The target is 1,4-dihydroxy-2-naphthoyl-CoA hydrolase, a thioesterase. Its site centres on a helix near the N terminus, together with nearby loops and parts of a second helix and two strands. The binder is an antibody Fv.

Target sequence: MQWKRQFTLEQLNAQSQGCMVEHLGIRYTRLTDDHLEAVMPVDSRTRQPLGLLHGGASVVLAESLGSVAGYLCTEGDQTVVGMEINANHLRAVSEGEVRGVCRALHVGRRNQVWQIDIFDSRNRLCCTSRLTTAVIAP

Starting design: VH: QVQLVQSGAEVKKPGASVKVSCKAFGYTFTNYIIHWVRQAPGQGLEWVGWINGGVDLTNYAQKFQGRVTMTRDTSISTAYMELSRLRSDDTAVYYCARQMYFPFYFSIWGQGTMVTVSS VL: DIQMTQSPSSVSASVGDRVTIACRASESVGTLVNWYQQRPGKAPQLLIYAANLLQSGVPSRFSGSGSGTDFTLTINSLQPEDFATYYCQQLGLQRSTFGGGTKLEIK

The two are predicted to dock like this:
């Protein structure tokens, strides 16, 4: 897997303005040769009614990471759309910030599969997710 | 090949309406947003608004609120812009353009439609 | 709506020159600025997106820079085919605004 587009973190975060990604406080924080990272606060924007990080909010973080990573592996006017996402919620989080780490499992011409693992502030795994994306030709 | 093909030139009287069409070829129309941009003779580009190809959403520049209506027919992959109560300063070339969703830019432009408003 | 103020409104330059065109947004737009070239009688064509990313097929003599409110388009080593009008564009999720344009005339 190789990134085919030369985005900076500032450019990635600017593209999130005016939508759910910005509303939930998701910020892309690291792009390496083989993975993409983002953080999301655990606060009133992302908590479920009992005060814990909402499992759905973790899925939004995972979907956002996988969709951006998938796009970075396309070229020209291609893009990606999410087809399926699944997640296992392994540990409750009540405060602070979570960090998502997105890596490729498969990057094909028509389909991609991304692994997203989400960690709490003590670096403990709290959610593990897979996103399948489809590559949309221009 | 991916392209946008617009309807032909129009000549209208002040007070009339005009409806310009923009037909999409070579891509899935419902996955993209179509913008409308106009350019009066010798002047710069002016954003009119956009319509989503797949869902019933529009957004218009404040200057055109109440006078512009954008519609689409997904069965023929066509977007429309209708401008009412025309006046002479609406004389312009009207372009449609397809927006890329991520990142945001206009990847494909139509050829333009000249609309002339004269007495 | 965000206002995009583009300067100069026109410039004359010679083949081989370096030309810089400025664009200022009335409020911060991050890096959500694109640049277009328009030849006479033609639709605009994208040159630069996301402030500094070069569209496929655009010569490397074109470059963009800026973030926040101040943006520039630079043409290094101007060529005869570069005479045209250039527009900056702010394009966010909801709305868009174009600068007033810069007409580049080659001496």
């Amino acid at each position: 897997m190789q990134w085919k587009r030369q985005f900076t973190l500032e450019q990635l975060n600017a593209q999130s303005q005016g939508c759910m990604v910005e509303h939930l406080g998701i910020r892309y924080t690291r792009l390496t040769d083989d993975h993409l990272e983002a953080v999301m606060p655990v606060d009133s924007r992302t908590r479920q009614p009992l005060g814990l990080l909402h499992g759905g909010a973790s899925v939004v973080l995972a979907e956002s990471l996988g969709s951006v990573a998938g796009y970075l592996c396309t070229e020209g006017d291609q893009t990606v759309v999410g087809m399926e996402i699944n997640a296992n919620h392994l540990r409750a989080v009540s405060e602070g910030e979570v960090r998502g780490v997105c890596r490729a499992l498969h990057v094909g011409r028509r389909n991609q599969v991304w692994q997203i693992d989400i960690f709490d502030s003590r670096n403990r795994l709290c959610c593990t997710s897979r996103l399948t994306t489809a590559v949309i030709a221009p | 090949q991916v392209q946008l093909v617009q309807s032909g030139a129009e000549v209208k009287k002040p007070g009339a309406s005009v409806k310009v069409s923009c037909k999409a070829f070579g891509y899935t129309f419902t996955n993209y947003i179509i913008h409308w941009v106009r350019q009066a003779p010798g002047q710069g580009l002016e954003w009119v608004g956009w319509i989503n190809g797949g869902v019933d959403l529009t957004n218009y520049a404040q200057k055109f609120q109440g006078r512009v209506t954008m519609t689409r027919d997904t069965s023929i992959s066509t977007a429309y812009m209708e401008l009412s109560r025309l006046r002479s300063d609406d004389t312009a070339v009207y372009y449609c353009a397809r927006q890329m969703y991520f990142p945001f830019y206009f990847s494909i432009w139509g050829q333009g439609t000249m609309v002339t408003v004269s007495s | 709506d965000i206002q995009m103020t583009q300067s100069p409104s026109s410039v004359s330059a010679s083949v081989g020159d370096r030309v810089t065109i400025a664009c200022r947004a009335s409020e911060s737009v991050g890096t959500l600025v694109n640049w277009y070239q328009q030849r006479p009688g033609k639709a605009p064509q994208l040159l630069i997106y996301a402030a500094n990313l070069l569209q496929s097929g655009v010569p490397s003599r074109f470059s963009g820079s800026g973030s926040g409110t101040d943006f520039t388009l630079t043409i290094n080593s101007l060529q005869p085919e570069d005479f045209a009008t250039y527009y900056c564009q702010q394009l966010g999720l909801q709305r868009s605004t174009f600068g007033g344009g810069t007409k580049l005339e080659i001496k």

Residues are numbered sequentially along each chain, not by an antibody scheme, and binder residues are marked heavy or light. All structures and binding outcomes here are computed, so experiments might tell a different story.

Can the light A50→G variant out-bind the running best, here the starting design?

Result: No, it is predicted to fall far short. Light A50, in CDR-L2, hydrogen-bonds through its backbone to target Q11, while the glycine variant has no reliable bound structure. Glycine keeps those backbone atoms, so the likely cause is the missing methyl group or a looser loop.

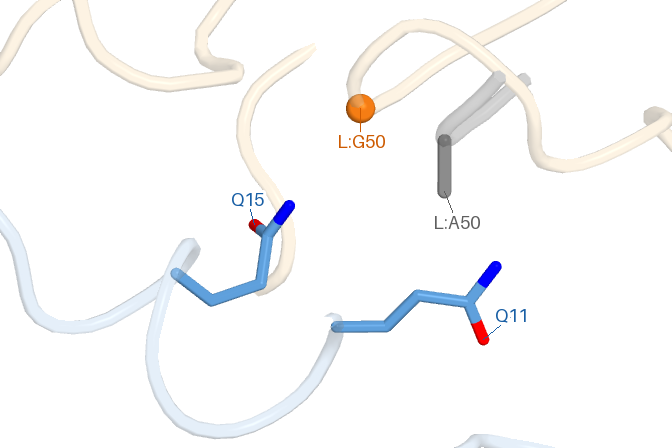
Light A50→G beside target Q11 and Q15, with the old side chain in gray, the new in orange and target residues in blue. Only one of the repeated predictions is pictured each time, with dashes for its possible hydrogen bonds; a bond that most other predictions lack is treated as absent in the text.

What is the net effect on binding when the running best takes light L53→E?

Result: A large predicted loss. Light L53, in CDR-L2, rests against target F7 and Q11, and with glutamate the binder cannot be placed with confidence. A charged carboxylate is probably a poor substitute for leucine against a phenyl ring.

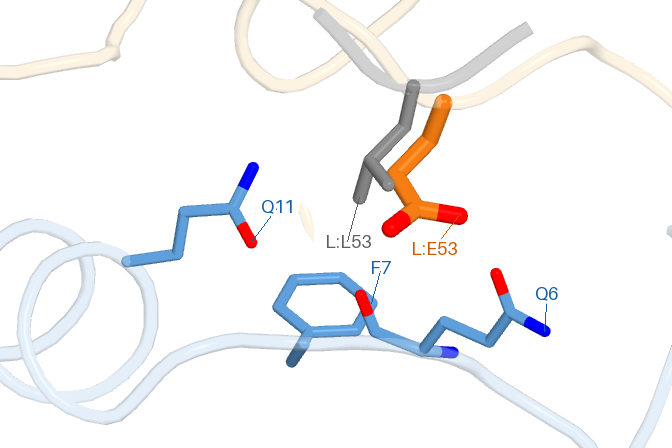
Light L53→E with target Q6, F7 and Q11.

Do heavy F102→M, light L32→G and light N52→V together reduce the binder's hold on the target?

Result: Yes, the modelled hold is greatly reduced. Heavy F102 in CDR-H3 lies against target Q15 and Y71, light L32 in CDR-L1 covers target A14 and Q15, and light N52 in CDR-L2 hydrogen-bonds to target Q11. The variant gives up a ring, a nonpolar side chain and a polar group at once. No dependable pose remains, and the blame cannot be divided.

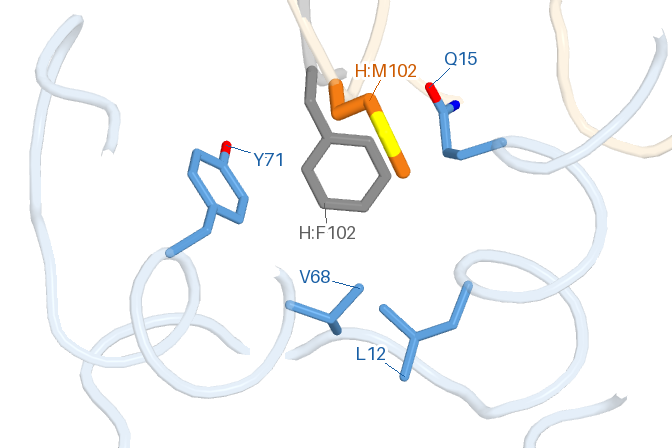
Heavy F102→M, overlaid on the earlier design's pose, with target L12, Q15, V68 and Y71.

Does pairing heavy F102→D with light T31→F tend to improve or spoil binding?

Result: It is predicted to spoil it badly. Heavy F102 loses the ring that met target Q15 and Y71, while light T31, which touches target E10 and Q11 from CDR-L1, becomes much larger. The new contacts are uncertain, but either a buried charge or crowding could be responsible.

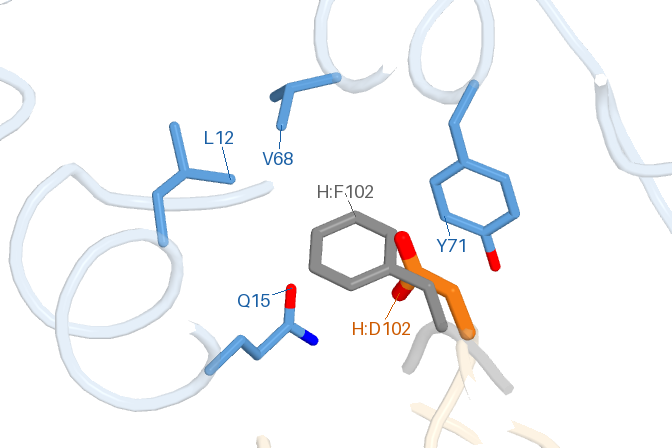
Heavy F102→D among target L12, Q15, V68 and Y71.

Would the heavy F102→H variant outcompete the running best for the target?

Result: No, it is expected to lose by a wide margin. Phenylalanine's fit against target Q15 and Y71 gives way to an unsettled complex. Histidine is also a flat ring, but smaller and more polar, which suggests that this spot needs hydrophobic bulk.

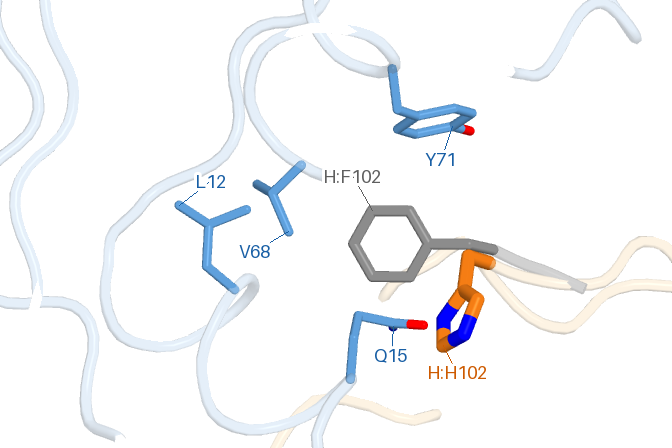
Heavy F102→H among target L12, Q15, V68 and Y71.

Can a variant with heavy G26→V and heavy P103→L out-bind the running best?

Result: No, its computed binding falls far short. Heavy G26 in CDR-H1 only grazes target P138, whereas heavy P103 in CDR-H3 nestles against target F7, Q15 and Y71. The variant has no trustworthy pose. Losing proline's compact, rigid ring seems the likelier cause, although replacing glycine could also distort a loop.

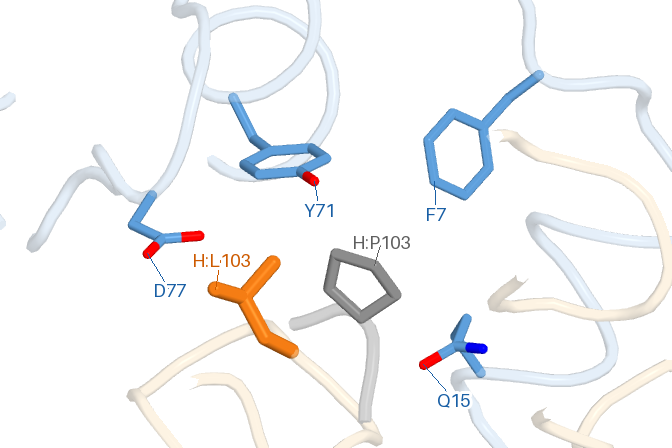
Heavy P103→L, overlaid on the earlier design's pose, with target F7, Q15, Y71 and D77.

What is the net effect of combining heavy P103→Y, light T31→Y and light L93→F?

Result: A large net loss in predicted binding. Heavy P103 and light T31 both contact the target's N-terminal helix, and light L93 in CDR-L3 meets target G18 and C19 just beyond it. Three large rings may overfill the interface, but no clear bound arrangement emerges to show where.

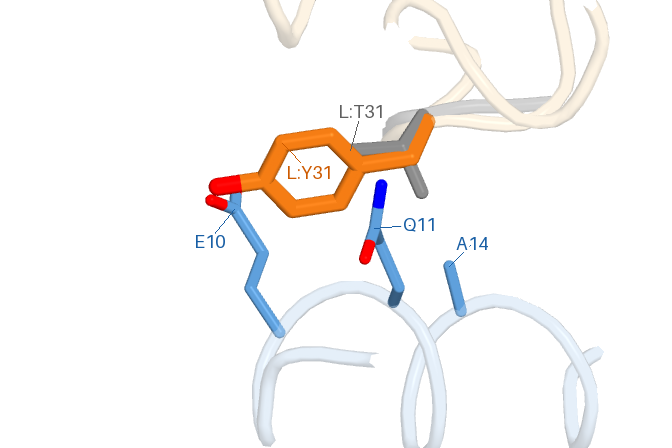
Light T31→Y, overlaid on the earlier design's pose, with target E10, Q11 and A14.

Does light L32→W loosen the binder's hold?

Result: Yes, the predicted hold is much weaker. Leucine sits against target A14 and Q15, and tryptophan leaves the binder's position in doubt. Both are hydrophobic, so the problem is probably the size or shape of the double ring so close to the helix.

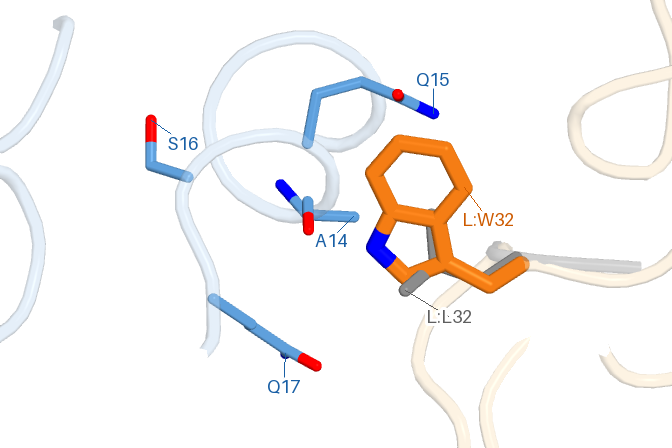
Light L32→W, overlaid on the earlier design's pose, with target A14, Q15, S16 and Q17.

Do heavy Y105→R and light L53→I together tend to improve or spoil binding?

Result: They seem to do neither in the prediction, and they are not carried forward. The hydrogen bond from heavy Y105 in CDR-H3 to target D77 becomes a salt bridge, and light I53 keeps leucine's contacts with target F7 and Q11. Heavy F102 also gains a backbone hydrogen bond to target Y71. Both replacements appear compatible with their partners, yet the new interactions bring no clear advantage.

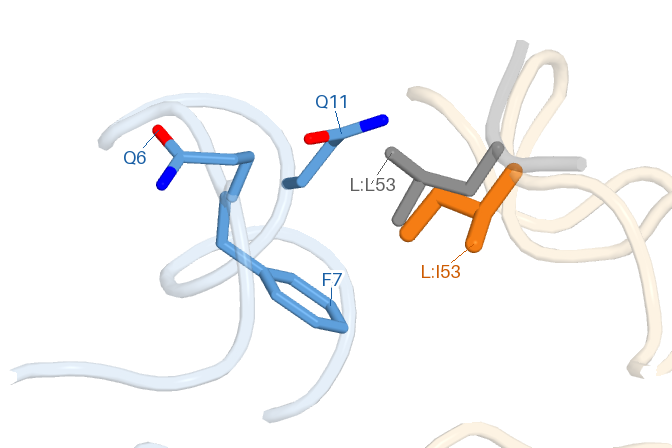
Light L53→I with target Q6, F7 and Q11.

Would the heavy F104→P variant outcompete the running best?

Result: No, it is predicted to lose heavily. Heavy F104, in CDR-H3, uses its backbone to hydrogen-bond to target Q15, and the proline variant finds no convincing pose. Proline lacks an amide hydrogen and restricts the backbone, so it may break that bond or bend the loop.

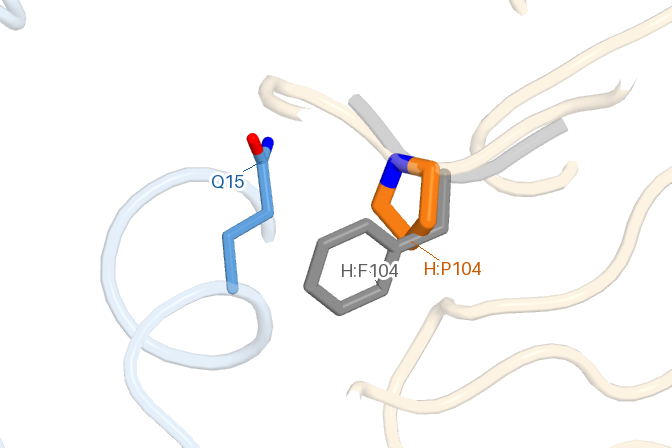
Heavy F104→P beside target Q15.

Can a variant with light N52→V and light L53→S out-bind the running best?

Result: No, its modelled binding is far poorer. Valine cannot reproduce an asparagine side-chain hydrogen bond to target Q11, and serine offers target F7 little nonpolar surface. Either change might explain why the complex becomes poorly defined.

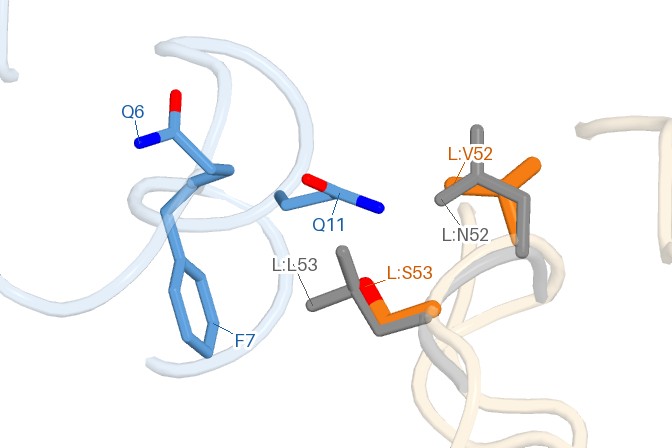
Light L53→S and light N52→V, overlaid on the earlier design's pose, with target Q6, F7 and Q11.

What is the net effect of heavy F104→R together with light L93→V?

Result: A net gain in predicted binding, and this variant becomes the running best. Heavy R104 keeps the backbone bond to target Q15 and adds hydrogen bonds to the backbone of target Q15 and Q17. Light V93 still touches target G18 but no longer reaches C19. A long hydrogen-bond donor plausibly suits the exposed carbonyls at a helix end, though neither mutation is tested alone.

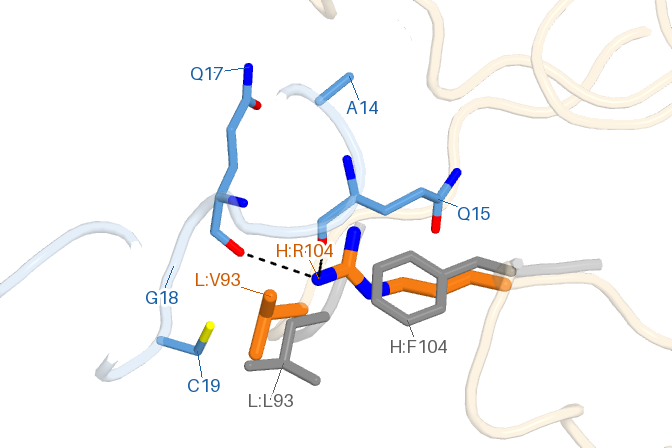
Heavy F104→R and light L93→V with target A14, Q15, Q17, G18 and C19.

Does heavy Y101→S reduce how well the binder holds the target?

Result: No, the modelled hold becomes much firmer, and the mutation joins the running best. Neither residue at this CDR-H3 position makes lasting contact with the target, and heavy R104 even loses its bond to the backbone of target Q15. The contacts do not explain the gain, though an effect on loop shape is possible.

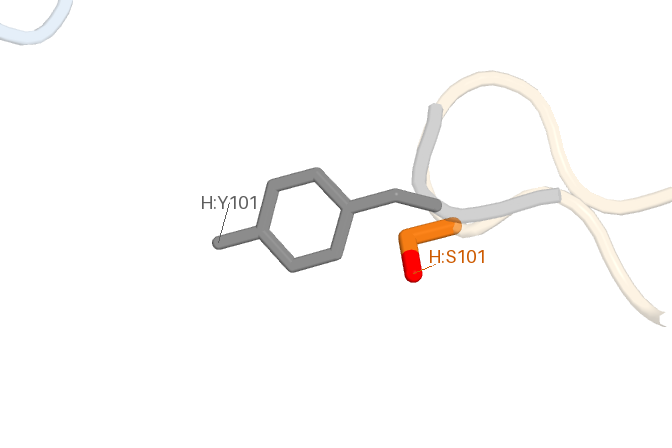
Heavy Y101→S, with no target residue near enough to be drawn.

Does combining heavy P103→H, light Y49→I and light V93→N tend to improve or spoil binding?

Result: It is computed to spoil it severely. Heavy P103 and the framework residue light Y49 both press on target F7, while light V93 touches target G18. The variant's contacts cannot be assigned reliably. Disturbed packing around target F7 is a reasonable guess, but no single mutation is isolated.

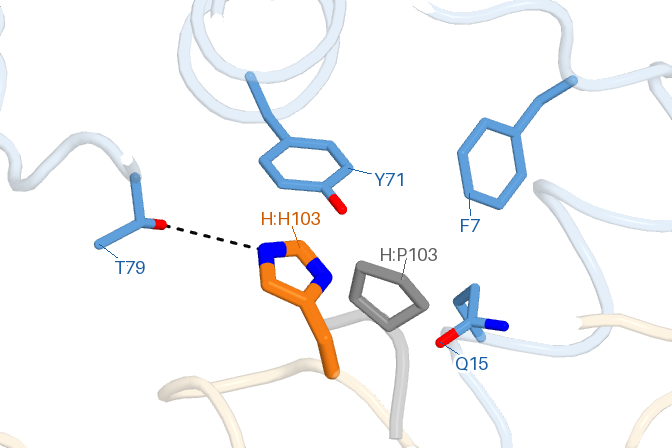
Heavy P103→H with target F7, Q15, Y71 and T79.

Would a variant with heavy R104→K, light N52→S and light Q55→R outcompete the running best?

Result: Yes, it is predicted to, and all three mutations are carried forward. Heavy K104 retains its own backbone bond to target Q15 and now bonds to the backbone of target Q15 instead of Q17. Light S52 preserves the hydrogen bond to target Q11. In CDR-L2, light R55 turns a hydrogen bond with target D77 into a salt bridge. That charge pairing may help, but the credit belongs to the set.

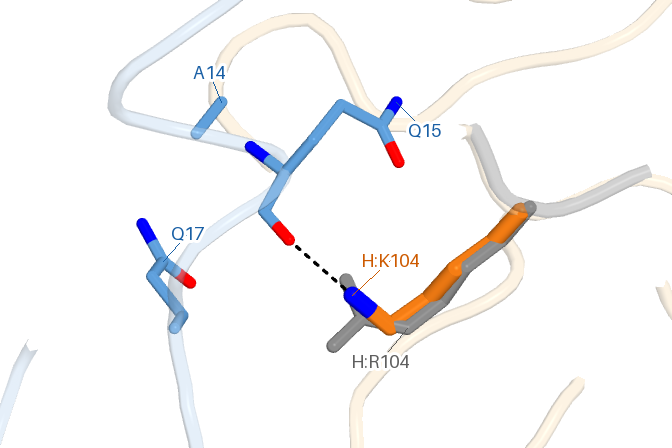
Heavy R104→K with target A14, Q15 and Q17.

Can the light T31→N variant out-bind the running best?

Result: No, it is expected to fall far short. Threonine fits against target E10 and Q11, whereas asparagine yields no well-defined complex. Since the variants with phenylalanine or tyrosine here also fare poorly, threonine's small, branched shape may be what matters.

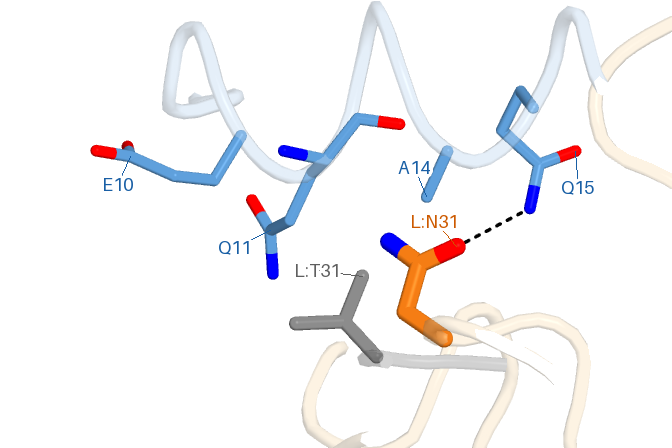
Light T31→N with target E10, Q11, A14 and Q15.

The overall best design differs from the start by heavy Y101→S and F104→K and by light N52→S, Q55→R and L93→V. Its predicted binding is far better than the starting design's, and its interface is modelled with confidence.

Final design: VH: QVQLVQSGAEVKKPGASVKVSCKAFGYTFTNYIIHWVRQAPGQGLEWVGWINGGVDLTNYAQKFQGRVTMTRDTSISTAYMELSRLRSDDTAVYYCARQMSFPKYFSIWGQGTMVTVSS VL: DIQMTQSPSSVSASVGDRVTIACRASESVGTLVNWYQQRPGKAPQLLIYAASLLRSGVPSRFSGSGSGTDFTLTINSLQPEDFATYYCQQLGVQRSTFGGGTKLEIK

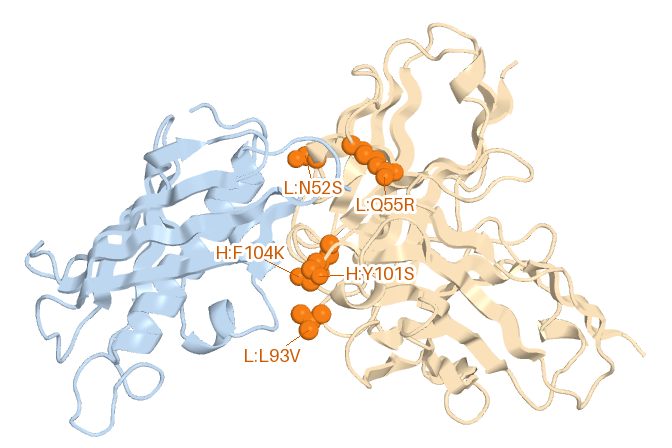
The whole final complex, with the target in pale blue, the binder in pale orange and side chains that differ from the start as orange spheres.

Against this target, the predictions favor a snug, largely nonpolar core. Heavy F102 supplies a hydrophobic ring for target L12, Q15, V68 and Y71, and heavy P103 a compact one for target F7, Q15 and Y71. Light Y49 and a branched aliphatic residue at light 53 cover target F7, while light T31, L32 and A50 fit closely along the helix.

Around that core, they favor polar partners: a long, basic side chain at heavy 104 for the helix end, a small hydrogen-bonding residue at light 52 for target Q11, light S67 for target E10, and heavy Y105 with light R55 for target D77. Serine is strongly preferred to tyrosine at heavy 101, despite having no steady contact.

The predictions argue against polar or charged replacements at heavy 102 and light 53, proline at heavy 104, glycine at light 50, tryptophan at light 32 and asparagine at light 31. Larger residues at heavy 103 and rings at light 31 also look unfavorable, although that evidence comes only from combined mutations.